# Pairing a minibinder with the strands of a phage tail protein

An exposed β-strand offers backbone hydrogen bonds to almost any peptide that can lie beside it. The chemical problem is to choose side chains that hold a partner strand in register while suiting the nonpolar and charged groups around it. Here that problem was posed by a phage tail protein from Enterobacteriaceae, and the partner was a 74-residue minibinder. None of the binders was made or assayed; all structures and binding outcomes were computed.

Target sequence: MTNYLYTFWLKVTGAAAATSNSFLVALTNGTPSNAANTLFWLRPTFSSTTAASALQVINHGEVINAYSFLSGLFDGNVHQVAVERVVSSDGTMQKSRLYLDGVLKYESSFSAIVAYPAAITLARLGDAEITTTSLSVNGGVYRCRLDDLTLTSKNAFEILSDDINLVNGRYS

Starting binder: MKVKVDKIIEDDQVSLSFEVDEPLSIESKFKYIKVVSDVVTDKAEVNLKNISDEDAENIGKGFKEFVKVVLKRV

Modelled complex:
């Protein structure tokens, strides 16, 4: 799968600690640690238990940090959050697009394709806390979705709009 | 709580979704509130507040199925 779209319906109301490894979603080879062992993660970051600072995304080896454009995500309401992987037409480059409620909020520059070397052994929905302290996000997850964009004529905007209409406010 | 896993495979649209009819609450006040799928052991662990055994089983199965589809497609 070269071009794909992850879609999540979720809310974030805070965190247990300002400096936590709180994961909404993580698909990794073993414990989440870095891009080399991570297919995908969706990690909010916080400057206090009630003040979010960014959404960190790892998407097929591309690391995306800290964007004020996602302030709408951390208002305690349910949102559609989506992450797209785009492969260039010649197959040599990749980038990511991030959407909030069907609106494009971030698009990276094309960079060389990252070969995904690690076998995925662990998937988490919610906190990755293993040992000593709760490092969890306060919030909820309602829906996780993957679309293979190589098998459809619809673009990400059309899929996200259709998904908003399908959900029809039922998580509010 | 009902867990629904939908798979749509048609000529011009392929998608898979996993959804629940109530939020999977991730609260910092409770240790080990998580849904974990261990791909190697094919086991899921569901640790959520105020959830019946039936709902926990359905969430674990749904999340495992979602993860298996994702890993086939990547």
């Amino acid at each position: 799968m070269t071009n794909y779209l992850y879609t999540f319906w979720l809310k974030v109301t805070g965190a247990a600690a300002a400096t936590s490894n709180s994961f909404l979603v993580a698909l990794t080879n073993g414990t989440p640690s870095n891009a080399a062992n991570t297919l995908f993660w969706l990690r909010p970051t916080f400057s206090s238990t009630t003040a979010a600072s960014a959404l960190q995304v790892i998407n097929h080896g591309e690391v995306i940090n800290a964007y004020s454009f996602l302030s709408g995500l951390f208002d305690g309401n349910v949102h559609q959050v989506a992450v797209e992987r785009v492969v260039s037409s010649d197959g040599t480059m990749q980038k990511s697009r991030l959407y909030l409620d069907g609106v494009l909020k971030y698009e990276s520059s094309f960079s060389a394709i990252v070969a995904y070397p690690a076998a995925i052994t662990l998937a988490r929905l919610g906190d990755a806390e293993i040992t000593t302290t709760s490092l969890s996000v306060n919030g909820g997850v309602y829906r996780c979705r993957l679309d293979d964009l190589t098998l459809t004529s619809k673009n990400a905007f059309e899929i996200l709009s259709d998904d908003i209409n399908l959900v029809n406010g039922r998580y509010s | 709580m009902k867990v629904k896993v939908d798979k749509i495979i048609e000529d011009d649209q392929v998608s898979l979704s996993f959804e629940v009819d109530e939020p999977l609450s991730i609260e910092s006040k409770f240790k080990y509130i998580k849904v974990v799928s261990d791909v190697v052991t094919d086991k899921a662990e569901v640790n959520l507040k105020n959830i019946s055994d039936e709902d926990a089983e359905n969430i674990g199965k749904g999340f495992k199925e979602f993860v298996k589809v994702v890993l086939k497609r990547v």

In the starting model, the binder's second strand ran along target residues Tyr142 to Asp147, its third paired with the target's Gly139 and Val141, and its fourth followed the target's Leu122 to Leu125. A binder helix lay against both of the longer target segments. Each design below introduced one or more swaps into the running best and was compared with it.

## The paired strands and their loops

After L16T+V40E, the binder showed a predicted gain in affinity over the starting design. Binder position 16, in the second strand, kept its backbone hydrogen bond with the target's Leu146, and loop residue Glu40 rested against the target's Thr121 as valine had. Elsewhere, binder Val74 gained contact with target Leu146, while binder Phe18 lost its packing against target Cys144. Threonine favors extended strands and glutamate suits exposed loops, so either swap could have helped. Both were carried forward.

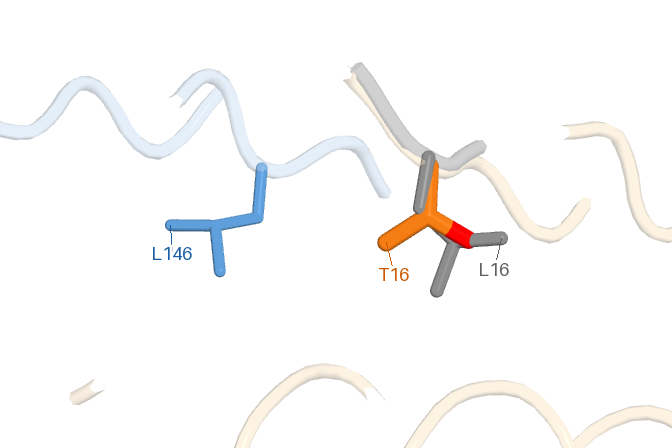
The L16T swap beside target Leu146, with the old side chain in gray, the new one in orange and the target in blue. In every panel, a dashed line is a polar contact in that particular model; the description keeps to bonds found in a majority of the models.

Introducing E22S+I33K+S37D brought a decline in predicted binding, and the swaps were dropped. Binder loop position 22 only grazed the target's Tyr142 before and after. The new Lys33, however, put a positive charge near the target's Arg124, and Asp37 in the binder's fourth strand lost the backbone hydrogen bond that serine had made with target Ala123. The binder shifted, and its Val35 came unpaired from target Leu125. Charge repulsion and aspartate's poor fit to strands may both have loosened this edge.

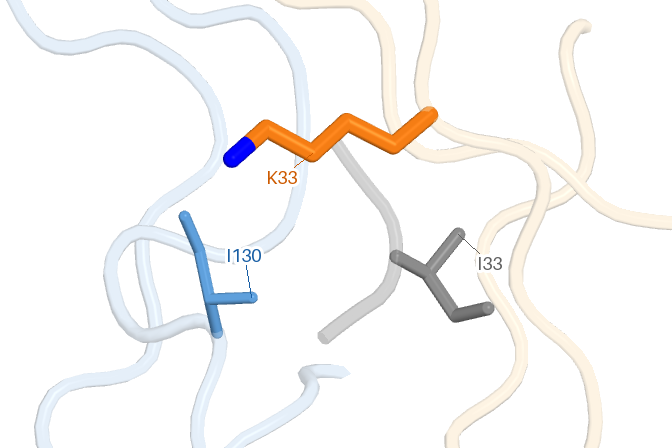
The I33K swap with target Ile130, the old binder laid onto the new pose.

The F18Y+E19L variant was predicted to bind the target far worse and was set aside. In the running best, the binder's Phe18 paired with the backbone of target Cys144, while its Glu19 formed salt bridges with target Arg143 and Arg170 and a hydrogen bond to target Tyr171. The variant could not be placed reliably on the target. Leucine cannot supply those polar interactions, which offered a likely explanation, although the hydroxyl added at position 18 may also have been hard to accommodate.

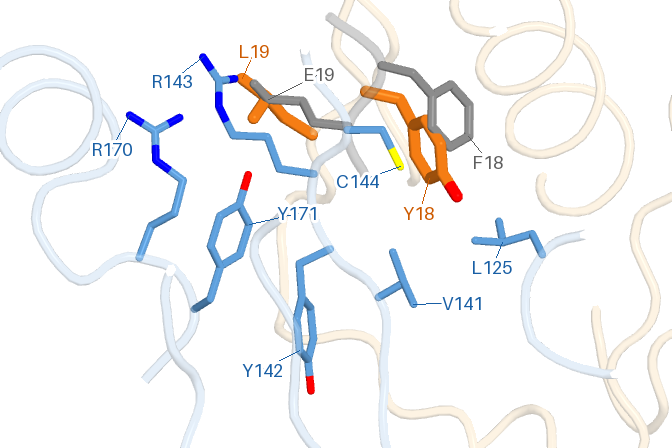
The E19L and F18Y swaps among target Leu125, Val141, Tyr142, Arg143, Cys144, Arg170 and Tyr171.

The D11S+S17D+F30L variant was expected to bind far worse than the running best, which stayed in place. Binder loop residues Asp11 and Phe30 had made no lasting contact with the target, whereas Ser17, in the second strand, had lain against the target's Arg145. An aspartate beside an arginine might look attractive, but it could also destabilize the strand that carries it. With no dependable model of this complex, that possibility could not be separated from effects of the loop swaps.

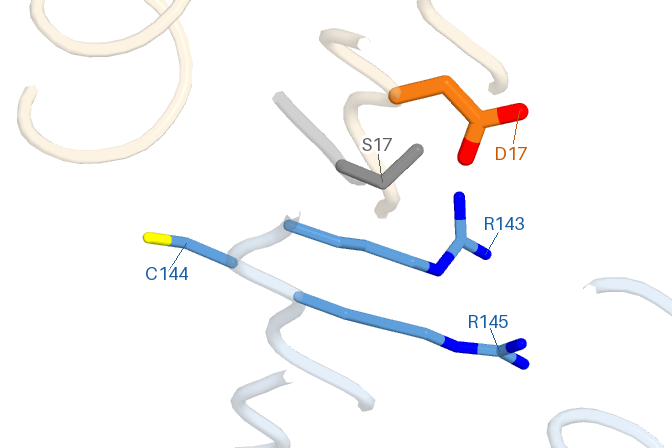
The S17D swap near target Arg143, Cys144 and Arg145, the variant laid onto the earlier design's pose.

For the E19D+S37E variant, computed binding was weaker than that of the running best, and neither swap was kept. The binder's shorter Asp19 still formed salt bridges with target Arg143 and Arg170 but lacked the hydrogen bond to target Tyr171. Its Glu37 lost the backbone pairing with target Ala123 and merely brushed target Ile120. Backbone hydrogen bonds from binder Val35 to target Leu125 and from binder Ser28 to target Asn138 also disappeared. Both acidic replacements at position 37 had thus accompanied a frayed fourth strand, though neither was tested alone.

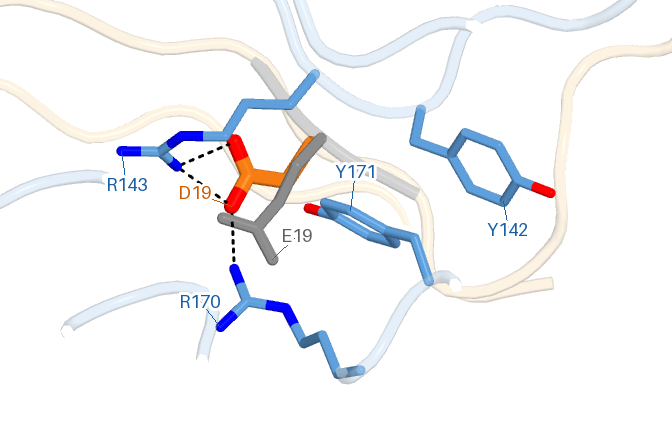
The E19D swap with target Tyr142, Arg143, Arg170 and Tyr171.

After S37Y, the binder showed a modelled gain in affinity and became the running best. Its Tyr37 preserved the backbone hydrogen bond with target Ala123, and the only added contact was elsewhere, between binder Ser28 and target Ser136. The ring made no new packing contact with the target. Tyrosine is well suited to β-structure, so it may have steadied the pairing that was lost in the aspartate and glutamate designs.

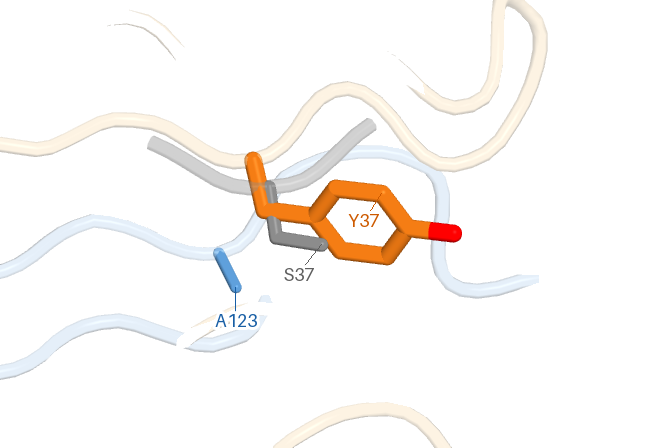
The S37Y swap beside target Ala123.

## The helix and the second strand

Introducing E27K+V67K produced a steep decline in predicted binding, and the pair was discarded. Binder Glu27 had sat in a loop at the fringe of target residues Ser136 to Asn138, while binder Val67, on the helix, had packed against target Ala123. No trustworthy binding arrangement emerged for the variant. Burying lysine at a nonpolar contact would mean stripping water from a charge, a plausible cause of the loss, but the charge reversal at position 27 could have contributed.

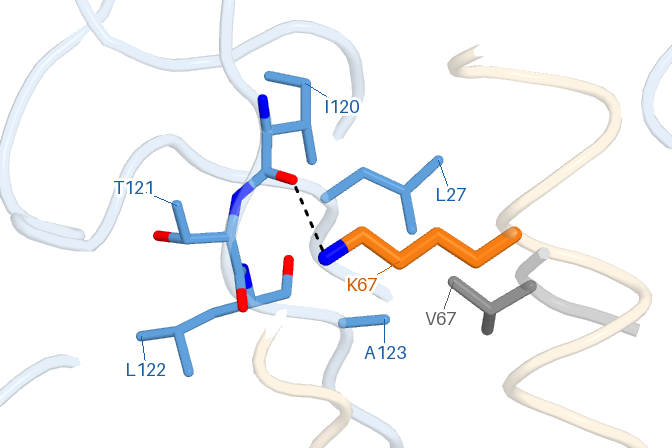
The V67K swap among target Leu27, Ile120, Thr121, Leu122 and Ala123.

The Q13V+L71Y variant was predicted to bind about as well as the running best and did not replace it. Binder position 13, at the start of the second strand, had only glancing contact with the target as either glutamine or valine. On the helix, Tyr71 lay against target Ile120 just as leucine had, suggesting room for a ring there. The binder's Val74 lost contact with target Tyr4 and Leu146 without an evident net cost.

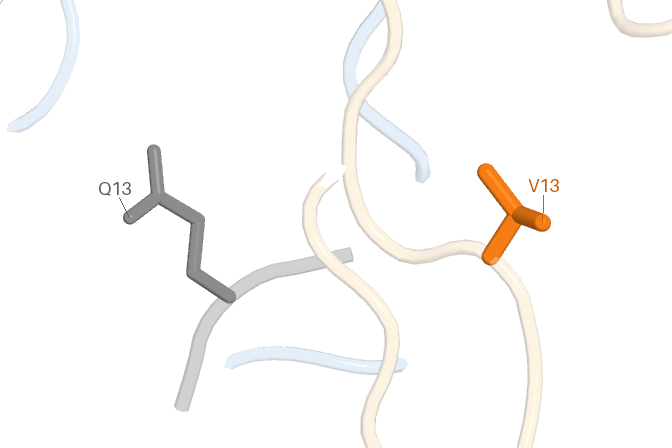
The Q13V swap, with the old binder laid onto the new pose and no target residue close enough to draw.

The T16Q variant was expected to bind the target worse, so threonine stayed. Binder Gln16 retained the backbone hydrogen bond with target Leu146, and contacts were even added elsewhere, including binder Phe66 with target Leu146 and binder Val70 with target Tyr6. These changes did not explain the loss. One inference was that a long, flexible side chain supported the strand less well than threonine, whose branch at the β-carbon favors an extended backbone.

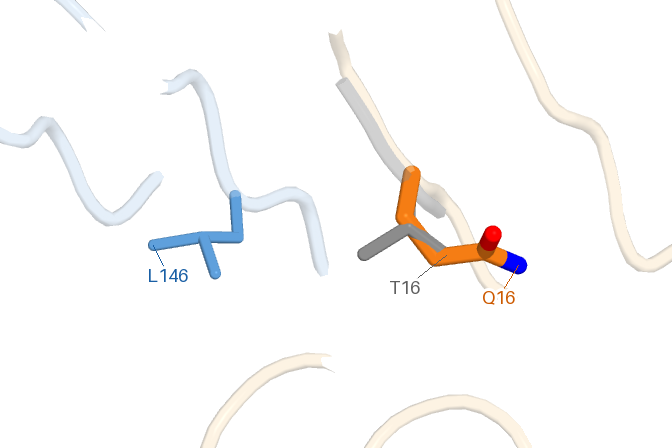
The T16Q swap beside target Leu146.

For the T16Y variant, modelled binding was weaker than that of the running best, and the swap was not retained. The backbone bond to target Leu146 again survived, and binder Ile33 gained contact with target Arg124 and Ile130. Because tyrosine is a good strand former, strand preference alone could not account for the result. Bulk may also have mattered at binder position 16.

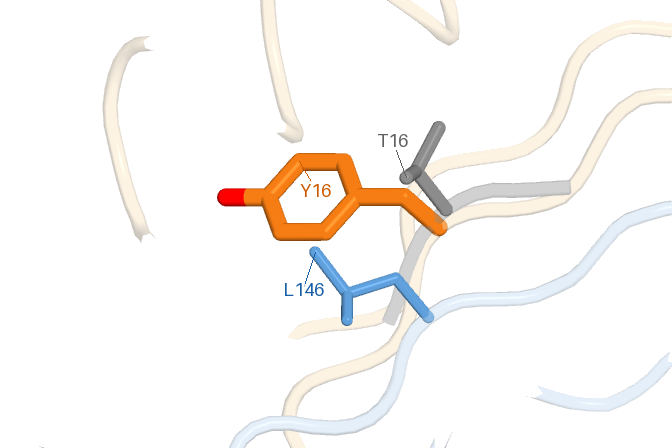
The T16Y swap beside target Leu146.

After Q13E+S17Y, the binder showed a predicted loss in affinity, leaving the running best unchanged. Its Glu13 only skimmed target Leu151. Its Tyr17 reached across both Arg143 and Arg145 of the target, where serine had met only Arg145. Aromatic rings can stack favorably on arginine, yet this broader contact brought no net benefit. The contacts did not reveal which swap was responsible.

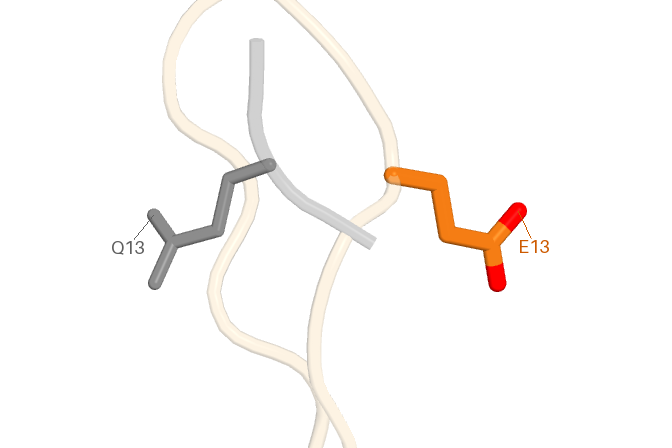
The Q13E swap, with the old binder laid onto the new pose and no target residue near enough to show.

Introducing F63R caused a large decline in computed binding, and phenylalanine was retained. From the binder's helix, Phe63 had covered target Ala123, Arg124 and Leu125, the same stretch that paired with the binder's fourth strand. The arginine variant had no reliable placement. The swap probably removed an important nonpolar surface while bringing a positive charge toward the target's Arg124.

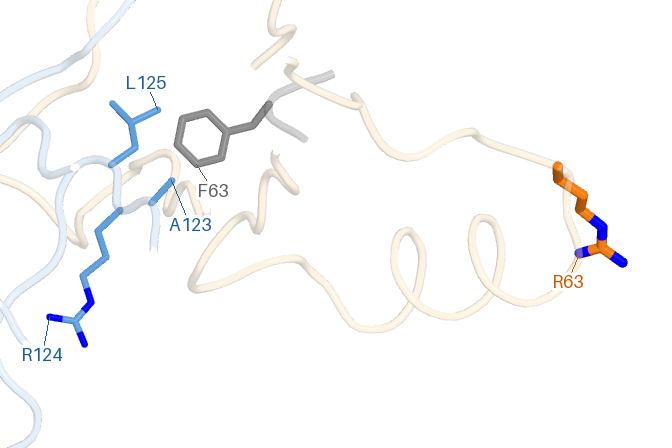
The F63R swap near target Ala123, Arg124 and Leu125, the variant laid onto the earlier design's pose.

The T16V variant was predicted to bind the target better and became the running best. Binder Val16 made the same backbone hydrogen bond with target Leu146, and no contact changed to explain the gain. Valine has nearly the shape of threonine, with a methyl in place of the hydroxyl. Taken with the leucine, glutamine and tyrosine designs, this suggested a preference for a compact, β-branched side chain, ideally a nonpolar one.

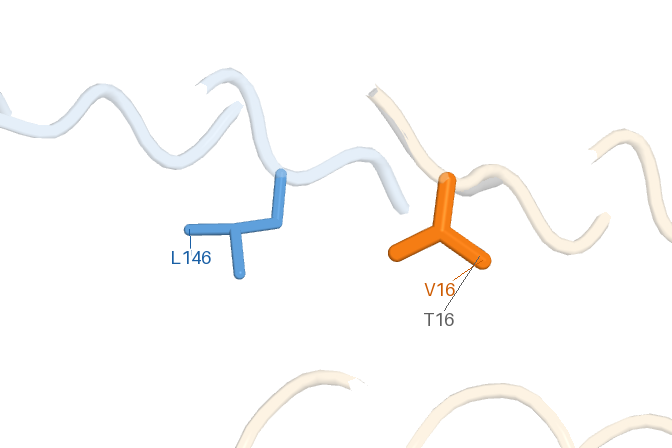
The T16V swap beside target Leu146.

## The helix end, the loops and the strand beside them

The D12H+R73M variant was expected to bind far worse and was rejected. Binder loop residue 12 went from grazing target Leu151 and Thr152 to packing against Leu151. At the end of the binder's helix, Met73 contacted target Met1, Leu146 and Asp148 but lost arginine's backbone hydrogen bond with Met1, and binder Val74 lost contact with target Leu146. Removing a positive charge near the target's Asp148 may have been costly, although the histidine could have shared the blame.

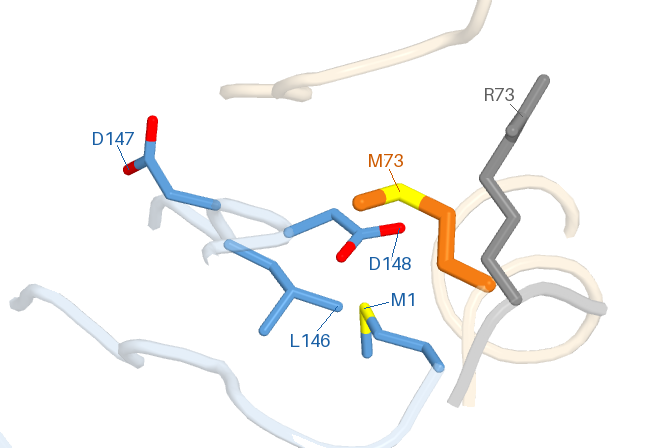
The R73M swap with target Met1, Leu146, Asp147 and Asp148.

For the S28F variant, predicted binding was much weaker than that of the running best, so serine stayed. In the loop after the binder's third strand, Ser28 had hydrogen-bonded to the backbone of target Ala16 and Ser136 and to target Asn138. Phe28 was left with packing and a backbone hydrogen bond at target Ser136. The site appeared to need a small polar group, whose bonds a bulky ring could not replace.

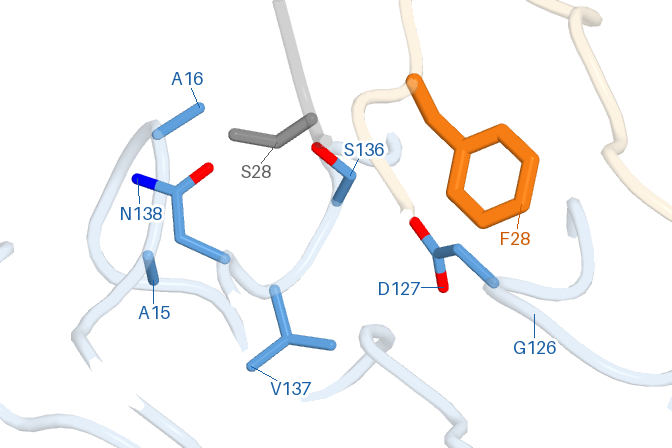
The S28F swap among target Ala15, Ala16, Gly126, Asp127, Ser136, Val137 and Asn138.

After S15W+K29L+F30H, the binder showed a computed gain in affinity, and all three swaps were carried forward. In the second strand, Ser15 had scarcely reached the target, whereas Trp15 spread over target Arg145, Asp147 and Leu166. In the binder's loop, Leu29 met target Ala16 where lysine had made no stable contact, and position 30 remained unengaged. Binder Arg73 also gained packing against target Leu146 and Asp148. The added surface at positions 15 and 29 was a reasonable explanation, but no design isolated either contribution.

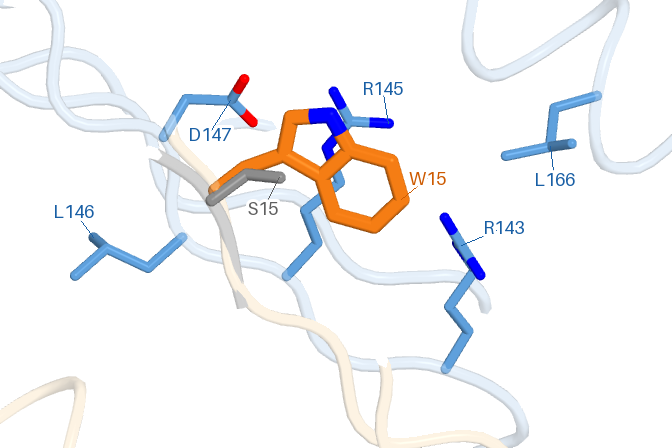
The S15W swap with target Arg143, Arg145, Leu146, Asp147 and Leu166.

Introducing D12E+R73K led to a sharp decline in predicted binding, and neither swap was adopted. Both preserved charge, and binder Lys73 still formed a salt bridge with target Asp148. However, it lost arginine's packing against that residue and its backbone hydrogen bond to target Thr2. Binder Glu12 exchanged a backbone hydrogen bond to target Thr152 for contact with target Leu151, while binder Val14 lost its packing against target Asp148 and Leu151. Length and shape therefore seemed to matter at one or both positions.

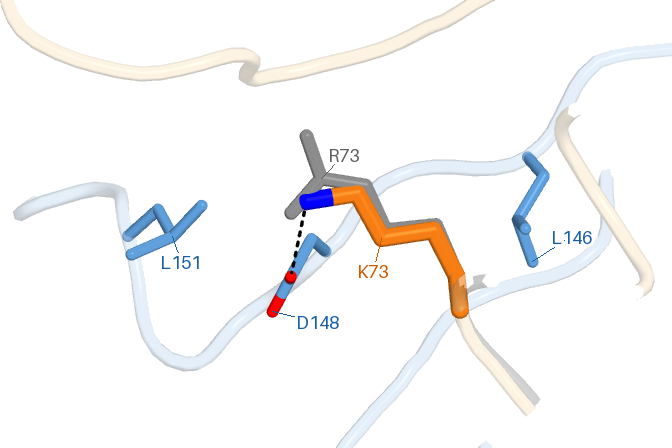
The R73K swap with target Leu146, Asp148 and Leu151.

## The whole interface

The best design overall carried S15W+L16V+K29L+F30H+S37Y+V40E relative to the start. It was predicted to bind far better than the starting binder, and its interface was modelled with confidence.

Final binder: MKVKVDKIIEDDQVWVSFEVDEPLSIESLHKYIKVVYDVETDKAEVNLKNISDEDAENIGKGFKEFVKVVLKRV

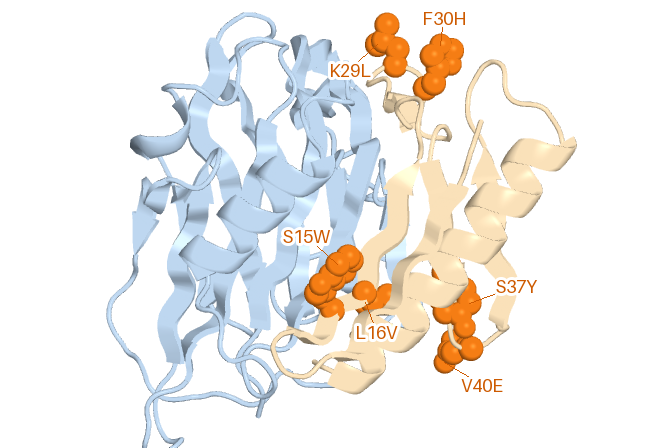
The final complex, with the target in pale blue, the binder in pale orange and the side chains that differ from the start as orange spheres.

The predictions favored a binder that preserved backbone pairing along the target's Gly139 to Asp148 and Thr121 to Leu125 segments. Within the binder's strands, they favored compact valine at position 16, tyrosine at 37, and glutamate at 19 to reach the target's Arg143, Arg170 and Tyr171. Nonpolar packing came from the binder's helix, notably Phe63 and Val67, while its small Ser28 supplied a network of hydrogen bonds. Binder Trp15 and Leu29 added contact as part of a favored set of swaps, and Asp12 and Arg73 were best left as a pair.

The predictions argued against arginine at binder position 63, a large ring at 28, and long or bulky side chains at 16. Less directly, because other swaps came with them, they also disfavored lysine at 33 or 67 and acidic residues at 37. Extra contact alone was a poor guide to predicted affinity, and every favored design kept its strands paired with the target.